The binder covered a surface of a SnoaL-like domain-containing protein from Micromonosporaceae where helices, strands and loops come together, presenting a mixture of aromatic, aliphatic and polar side chains. The binder itself was a helical miniprotein of 80 residues. All structures and binding effects described here were computed, and none was measured.

Target sequence: MKAAVGAYRGMWDAYMRVLVAPDPDSPELARYATADALQTLRNGVRQVRDQGLKGEGKFVLSPHVTELAPASTPTKIEIKDCVNTAKSRIVRASPGPAYSDKPGGPSLCLATVERQTDGSWKVTSFGLHEVGTCA

Starting binder sequence: GKEDLKEKLENLLSMVEKEGNISFLLFDRTIGYMRDEFGADDEDVKKAIKDGNEYRFNPKNPEKKEKAKEIIKKLIKRLD

Computed backbone of the complex, before any changes:
Amino acid sequence: MKAAVGAYRGMWDAYMRVLVAPDPDSPELARYATADALQTLRNGVRQVRDQGLKGEGKFVLSPHVTELAPASTPTKIEIKDCVNTAKSRIVRASPGPAYSDKPGGPSLCLATVERQTDGSWKVTSFGLHEVGTCA
Amino acid sequence: GKEDLKEKLENLLSMVEKEGNISFLLFDRTIGYMRDEFGADDEDVKKAIKDGNEYRFNPKNPEKKEKAKEIIKKLIKRLD
């Protein structure tokens, strides 16, 4: 269980690290994510880059496991998280006029984490909802 | 202001048209500006959030893509 939740946390950490110098082809995105989740991360990084932007800061996570499959030796877990994006920023990647950014906040995330054939865990899908959906 | 929100909405529309999806981070930040400018209870803002999320979670669905485009365009027009 710790390894699967660790992969989920690792995915968001890698996403925020990659956003500092946004490269949608960064191999770091695939370290903790695969399948639909990886495509979602790559698309998000590409669009930040294509807008001439970059990310700073971090997401504050509070994940908990809501389901195990199978229960005794799980190869798949479901996570419910309140991802707080308020300590993240979007800024211009190059010097120029400031990018007008508004702080985020607590946002519901539902994610599936699956054990891979090599024994590692990766997020296979996730949905991050809008600010205010945790409470 | 209105000009910041209009620019952000035009960027979102460009993402839908050129990339076939919308960044969840950029979308979420634009929601904050929509709520400030139009109000959190504005029906078009609520629809933009709903239709935008349905598109983001199903980016290959052409009906959801068009719904997201339509509501983004409507909000841009309201800022004119």

In the starting model, the binder's second helix lay at the center of the interface, with F24 against target W12, Y15, T40, F126 and L128. Its first helix reached target Q47, Q51 and S100, and its third met the target stretch from G127 to E130. Each candidate carried substitutions in the binder and was compared with the current lead, initially the starting design.

Candidate 1 carried S23T/L26H, which was predicted to be strongly detrimental to binding. Binder S23, in the loop before the second helix, had hydrogen-bonded through its backbone to target Q47, while L26 had rested against target Q47, V48 and I90. The candidate could not be placed reliably on the target, so its contacts were unknown. A branched residue in the loop or a polar ring at a largely hydrophobic site could have been responsible. The starting design was retained.

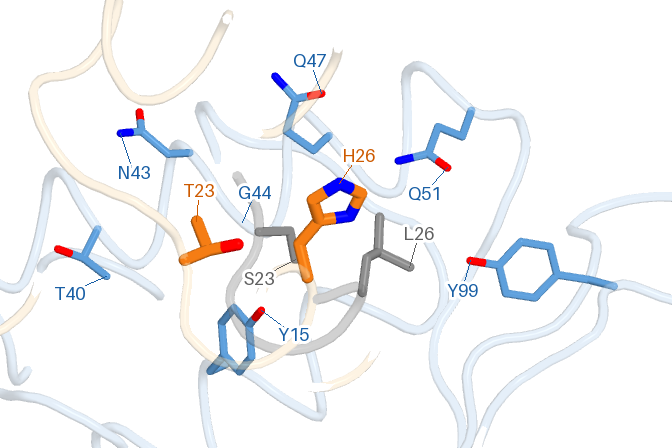
Close-up of S23T/L26H near target N43, G44, Q47 and Q51, with old side chains in gray, new ones in orange and target residues in blue. Each close-up shows one of several predicted models, with close polar atoms joined by dashes; the text follows the consensus of the predictions, so the two can differ.

With G32A/Y33F, candidate 2 was predicted to hold the target more firmly. Both positions lay in the second helix. Alanine made a real contact with target K102, which glycine had only grazed. Phenylalanine gave up the tyrosine's hydrogen bonds to target S100 and D101 but lay against S100, D101 and K102. Added nonpolar contact and alanine's greater helix propensity may have outweighed the lost bonds, although the two substitutions were not separated. This candidate became the current lead.

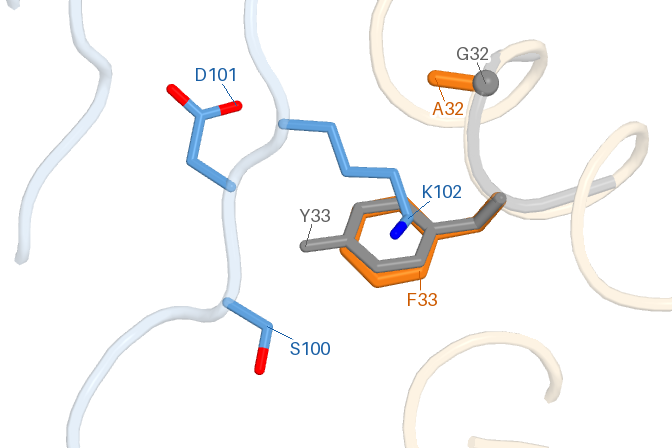
Close-up of G32A/Y33F with target S100, D101 and K102.

Candidate 3, A32R/I49M, was a predicted setback. Arginine kept the contact with target K102 and added a hydrogen bond to the backbone of target P103, while methionine in the third helix touched target E130 as isoleucine had. Elsewhere, binder D4 lost its bond to target S100, and binder I31 lost contact with target E130. A long cationic side chain beside a lysine may have been unfavorable. The pair was discarded.

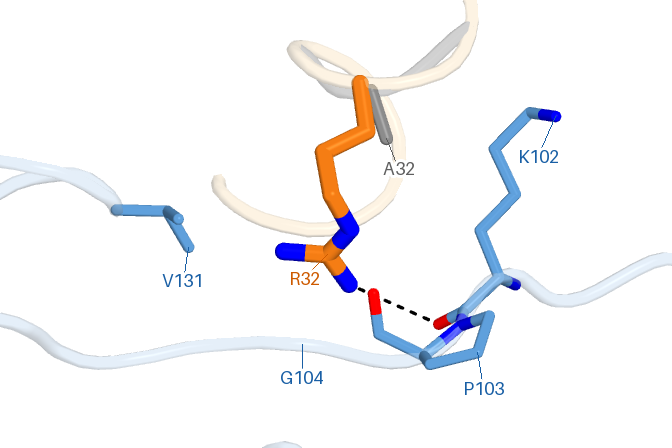
Close-up of A32R with target K102, P103, G104 and V131.

In candidate 4, M15E/S23G was computed to be beneficial for binding. Glutamate in the first helix preserved methionine's contact with target Q47 and added a salt bridge to target R46, despite lying near the like charge of target D50. Glycine gave up serine's packing on that glutamine but kept the backbone hydrogen bond to it. The new charge pair or a more accommodating loop could explain the gain. Both substitutions entered the current lead.

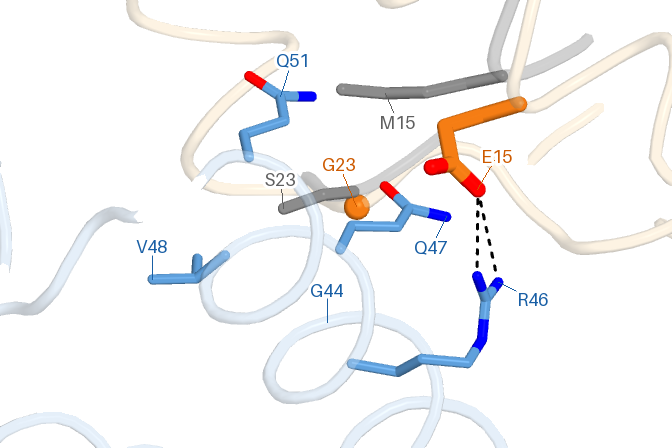
Close-up of M15E/S23G with target G44, R46, Q47 and V48.

With F24L/F57Q, candidate 5 was expected to hold the target less firmly. Leucine still reached target W12, Y15, F126 and L128 but no longer touched T40, suggesting that it filled the hydrophobic site less completely. Glutamine in the third helix exchanged ring packing on target H129 for a hydrogen bond. The salt bridge from binder E15 to target R46 also disappeared. Neither substitution was kept.

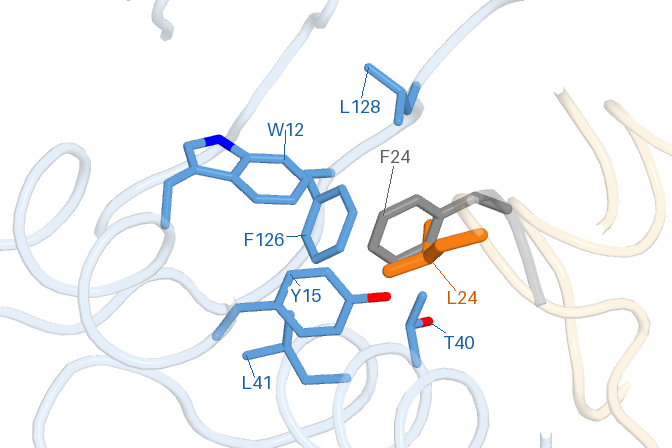
Close-up of F24L with target W12, Y15, T40, F126 and L128.

Candidate 6, D28N, was a predicted improvement. Aspartate in the second helix had hydrogen-bonded to the backbone of target V131, whereas asparagine bonded to the backbone of target H129 and lay against target E130. The amide can donate a hydrogen bond and carries no negative charge, which plausibly suited a position beside a glutamate. Binder L26 also gained contact with target L53, and binder R29 a bond to the backbone of target T85. D28N was added to the current lead.

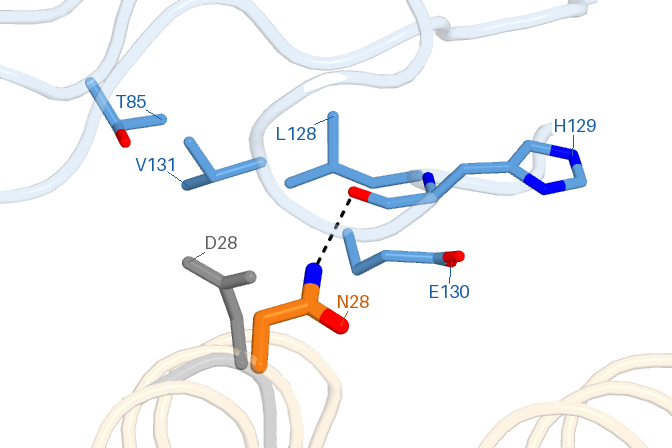
Close-up of D28N with target H129, E130 and V131.

In candidate 7, K18S/N53E was predicted to be detrimental. Binder K18, in the loop after the first helix, had formed a salt bridge with target D50 while lying near target R46; serine made no lasting contact. Glutamate in the third helix gained interactions with target H129 but brought a negative charge close to target E130, to which asparagine had hydrogen-bonded. The lost bridge and the new repulsion were both plausible costs, and the current lead stood.

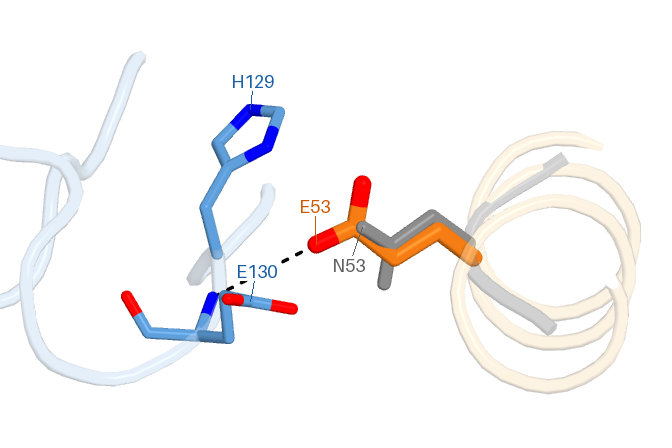
Close-up of N53E with target H129 and E130.

With E19R/L26F, candidate 8 held the target less firmly in the predictions. Binder E19, a loop residue, had only brushed the target; arginine paired with target D50 but also lay against the positively charged target R46. Phenylalanine kept leucine's partners and added target Q51, while binder N11 lost its hold on that glutamine and binder G23 its bond to target Q47. The larger ring may have displaced these neighbors. The pair was not retained.

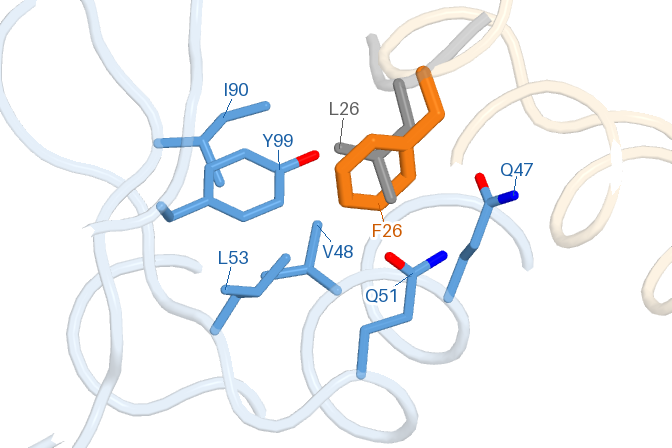
Close-up of L26F with target Q47, V48, Q51, L53 and I90.

Candidate 9, K8I/N21G, amounted to a predicted setback. Binder K8 in the first helix had hydrogen-bonded to target Y99 and the backbone of S100, which isoleucine's side chain could not do. With glycine, the binder loop gained backbone bonds to target N43 and R46, but binder D4 and N11 lost their bonds to target S100 and Q51. Looser attachment of the first helix apparently outweighed the gains in the loop, and the current lead was unchanged.

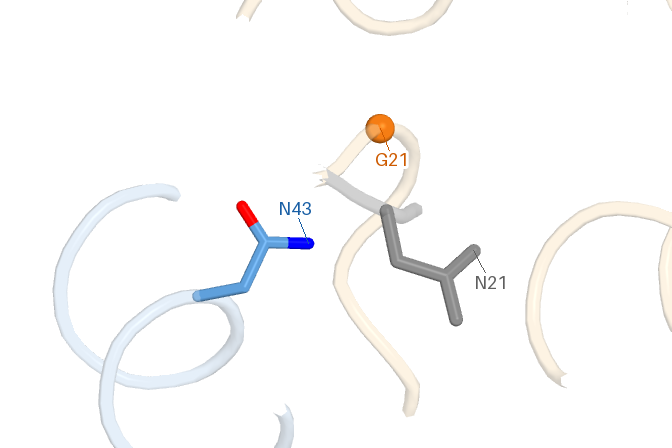
Close-up of N21G with target N43.

In candidate 10, L12V/I31L was computed to be detrimental to binding. Valine in the first helix lost leucine's marginal contact with target Q47, and leucine in the second helix touched target E130 as isoleucine had. Binder K8 exchanged a bond to target Y99 for one to target S100. These small differences did not clearly explain the outcome. Both substitutions were dropped.

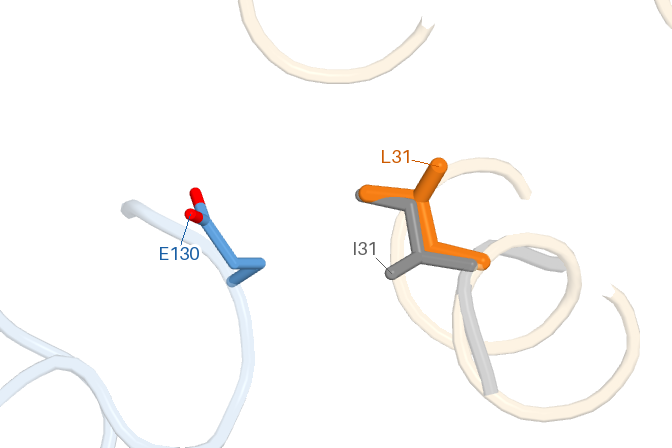
Close-up of I31L with target E130.

With D36S/F57L, candidate 11 was predicted to bind less firmly. Binder D36 in the second helix had formed a salt bridge with target K102, which serine scarcely reached. Leucine likewise made only glancing contact with target G127 and H129, where the phenylalanine ring had rested. Each smaller side chain gave up an interaction without replacing it, which probably accounted for the decline. The current lead was kept.

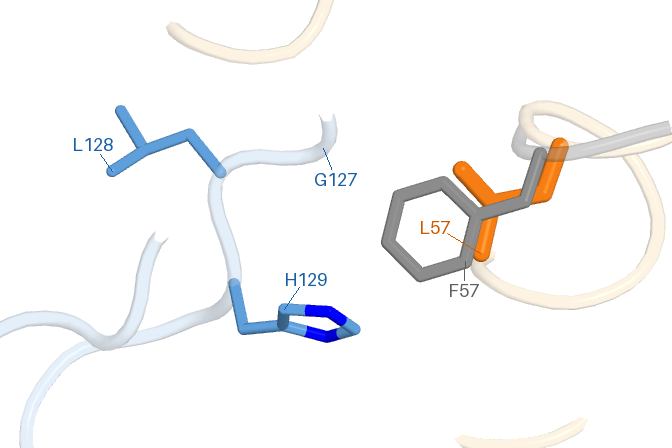
Close-up of F57L with target G127, L128 and H129.

Candidate 12, F24Y/D36E, was a large predicted setback. Tyrosine touched the same target residues as phenylalanine, and glutamate preserved the salt bridge to target K102, so the direct contacts offered little explanation. Binder L26, however, lost target L53 and I90. One possibility was that a hydroxyl without a hydrogen-bonding partner in the hydrophobic site shifted the second helix. The candidate was discarded.

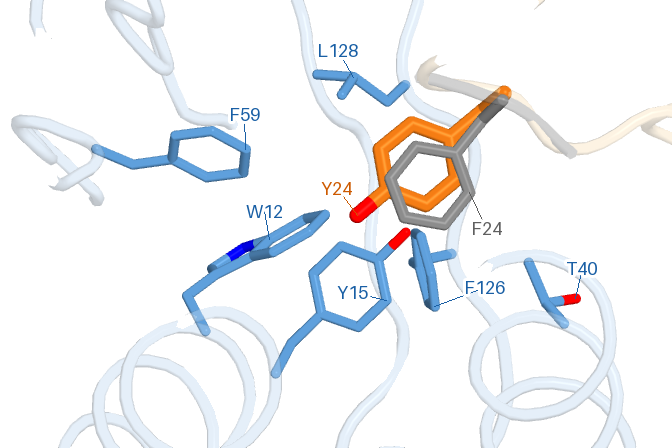
Close-up of F24Y with target W12, Y15, T40, F59, F126 and L128.

In candidate 13, A32Y was predicted to be detrimental. Alanine had touched only target K102, whereas tyrosine extended to target P103, G104 and V131 and hydrogen-bonded to the P103 backbone. Meanwhile, binder R35 lost its bond to target V131, D36 its packing on target K102, and K8 its bond to target Y99. Together with the earlier arginine variant, this suggested that bulk here disturbed more than it added. Alanine was retained.

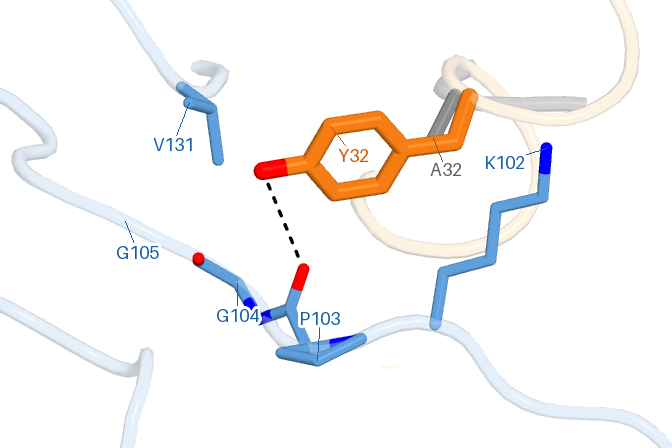
Close-up of A32Y with target K102, P103, G104 and V131.

With R29E, candidate 14 was modelled as holding the target less firmly. From the second helix, arginine had hydrogen-bonded to the backbones of target T85, S88 and K102, lain against target I90 and formed a salt bridge with target D101. Glutamate bonded to target Y99 instead and still touched D101, now a like charge. Loss of the guanidinium group's hydrogen-bond donors and positive charge was the likely cause. Arginine stayed in the current lead.

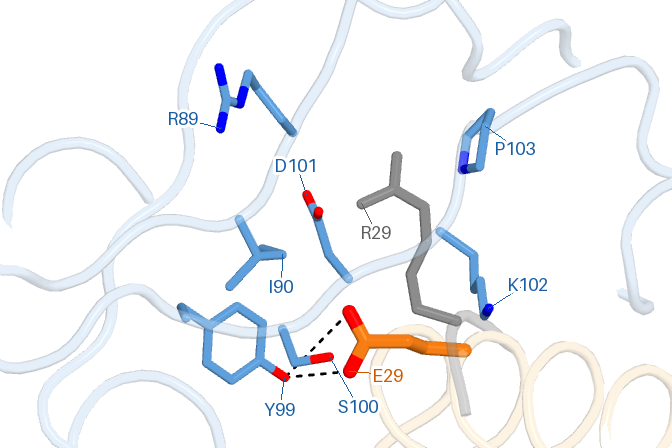
Close-up of R29E with target I90, Y99, D101 and K102.

Candidate 15, F24I/F33Y, was computed to be a major setback. Isoleucine kept target Y15, T40 and F126 but did not reach W12 or L128, and binder L25 and L26 lost target I90 and L53, respectively. Tyrosine restored the starting design's hydrogen bonds to target S100 and D101. Incomplete filling of the hydrophobic site seemed the likelier main cost, though neither substitution was tested alone. Neither was carried forward.

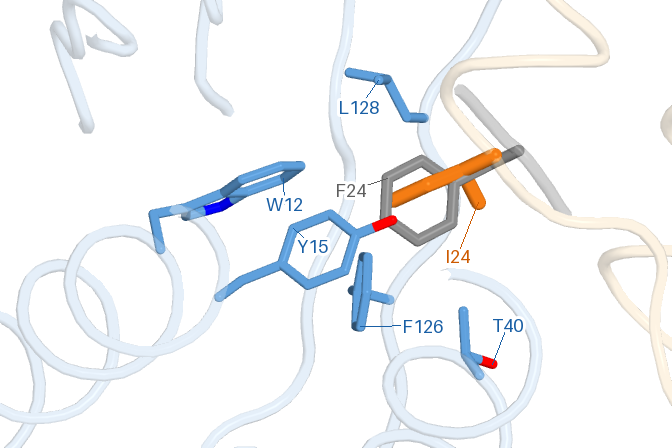
Close-up of F24I with target W12, Y15, T40, F126 and L128.

In candidate 16, E15D/I49K was expected to be detrimental to binding. The shorter aspartate hydrogen-bonded to target Q47 but lost the salt bridge to target R46. Lysine replaced isoleucine's packing on target E130 with a salt bridge, and binder R29 lost its bonds to the backbones of target T85 and S88. The new charge pair apparently did not offset these losses, and the current lead stood.

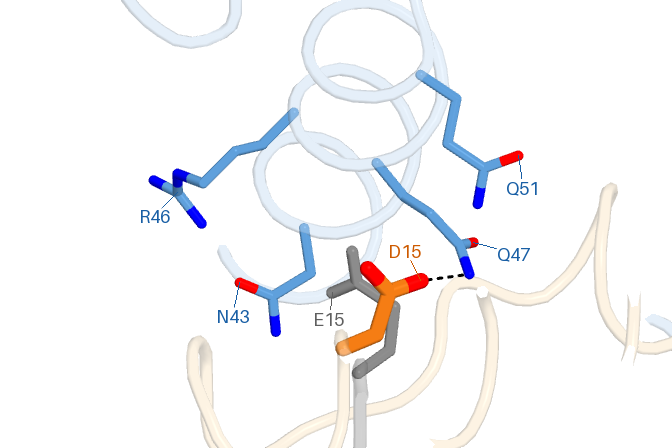
Close-up of E15D with target N43, R46 and Q47.

With K8T/N28K, candidate 17 was predicted to hold the target far less firmly. Binder K8 had bonded to target Y99 and S100, and binder N28 to the backbone of target H129. No dependable bound arrangement emerged, so the cause remained uncertain. Threonine may have been too short, or lysine too long for its site despite the nearby negative charge of target E130. The pair was discarded.

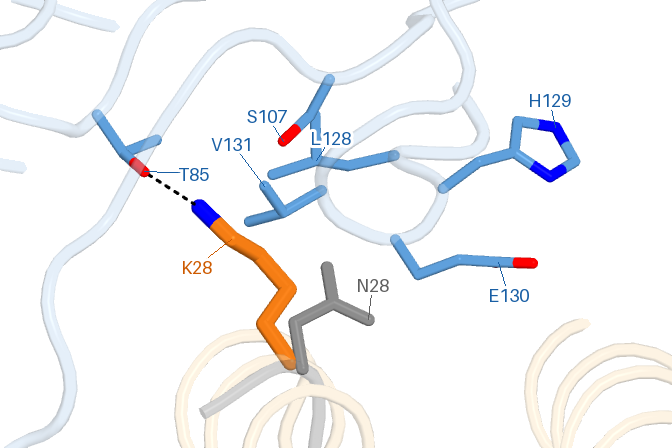
Close-up of N28K with target L128, H129, E130 and V131.

Candidate 18, D4L/G23T, was a large setback in the predictions. Leucine in the first helix replaced a hydrogen bond to target S100 with nonpolar contact. Threonine kept the backbone bond to target Q47 and pressed against target G44 and Q47, while binder L26 lost target L53 and I90. Threonine at this position had also accompanied the steep decline of candidate 1, suggesting little room for a branched side chain, although it was never tested alone. The current lead was retained.

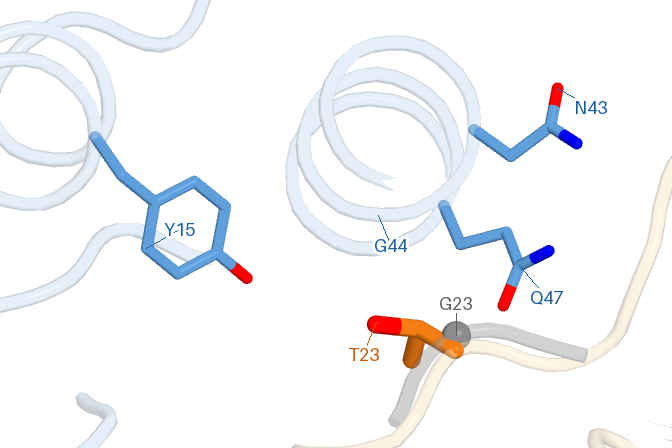
Close-up of G23T with target Y15, N43, G44 and Q47.

In candidate 19, F24M/L25V was predicted to be detrimental. Methionine reached all of phenylalanine's partners, and valine added target Y15 and V48 to leucine's contact with target I90. Binder R29 lost its bond to the backbone of target T85, but the contacts otherwise explained little. A flexible chain may have filled the site less well than a rigid ring. The pair was not adopted.

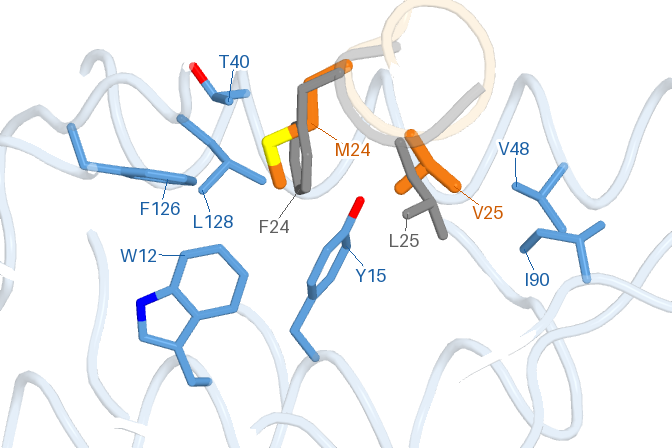
Close-up of F24M/L25V with target W12, Y15, V48, I90 and F126.

The best design overall was candidate 6, which carried M15E/S23G/D28N/G32A/Y33F. It was predicted to bind far better than the starting design, and its interface was modelled with confidence.

Final binder sequence: GKEDLKEKLENLLSEVEKEGNIGFLLFNRTIAFMRDEFGADDEDVKKAIKDGNEYRFNPKNPEKKEKAKEIIKKLIKRLD

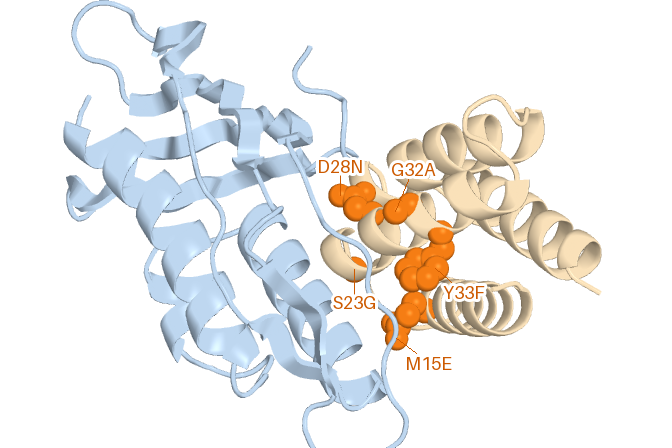
The whole final complex, with the target in pale blue, the binder in pale orange and side chains that differ from the start as orange spheres.

Taken together, the predictions favored a binder whose second helix carried the interface. They preferred phenylalanine at binder position 24, in the site formed by target W12, Y15, T40, F126 and L128, with leucines at 25 and 26 against target I90 and its surroundings. Small residues were favored at binder 23 and 32, and phenylalanines at 33, beside target S100 to K102, and at 57, over target G127 and H129. The clearest polar preferences, each supported by a single substitution, were neutral asparagine at binder 28 beside target E130 and arginine at 29 facing target D101 and nearby backbone groups. At the periphery, the favored design paired binder E15, K18 and D36 with target R46, D50 and K102, respectively, and bonded binder K8 to target Y99 and S100.

The predictions argued against aliphatic or hydroxyl-bearing replacements at binder 24, threonine at 23, bulk at 32, acidic residues at 28, 29 or 53, and shortening the side chains that formed salt bridges. Most of these preferences rested on paired substitutions and were correspondingly tentative. Added contacts often brought no predicted benefit when established ones nearby were lost.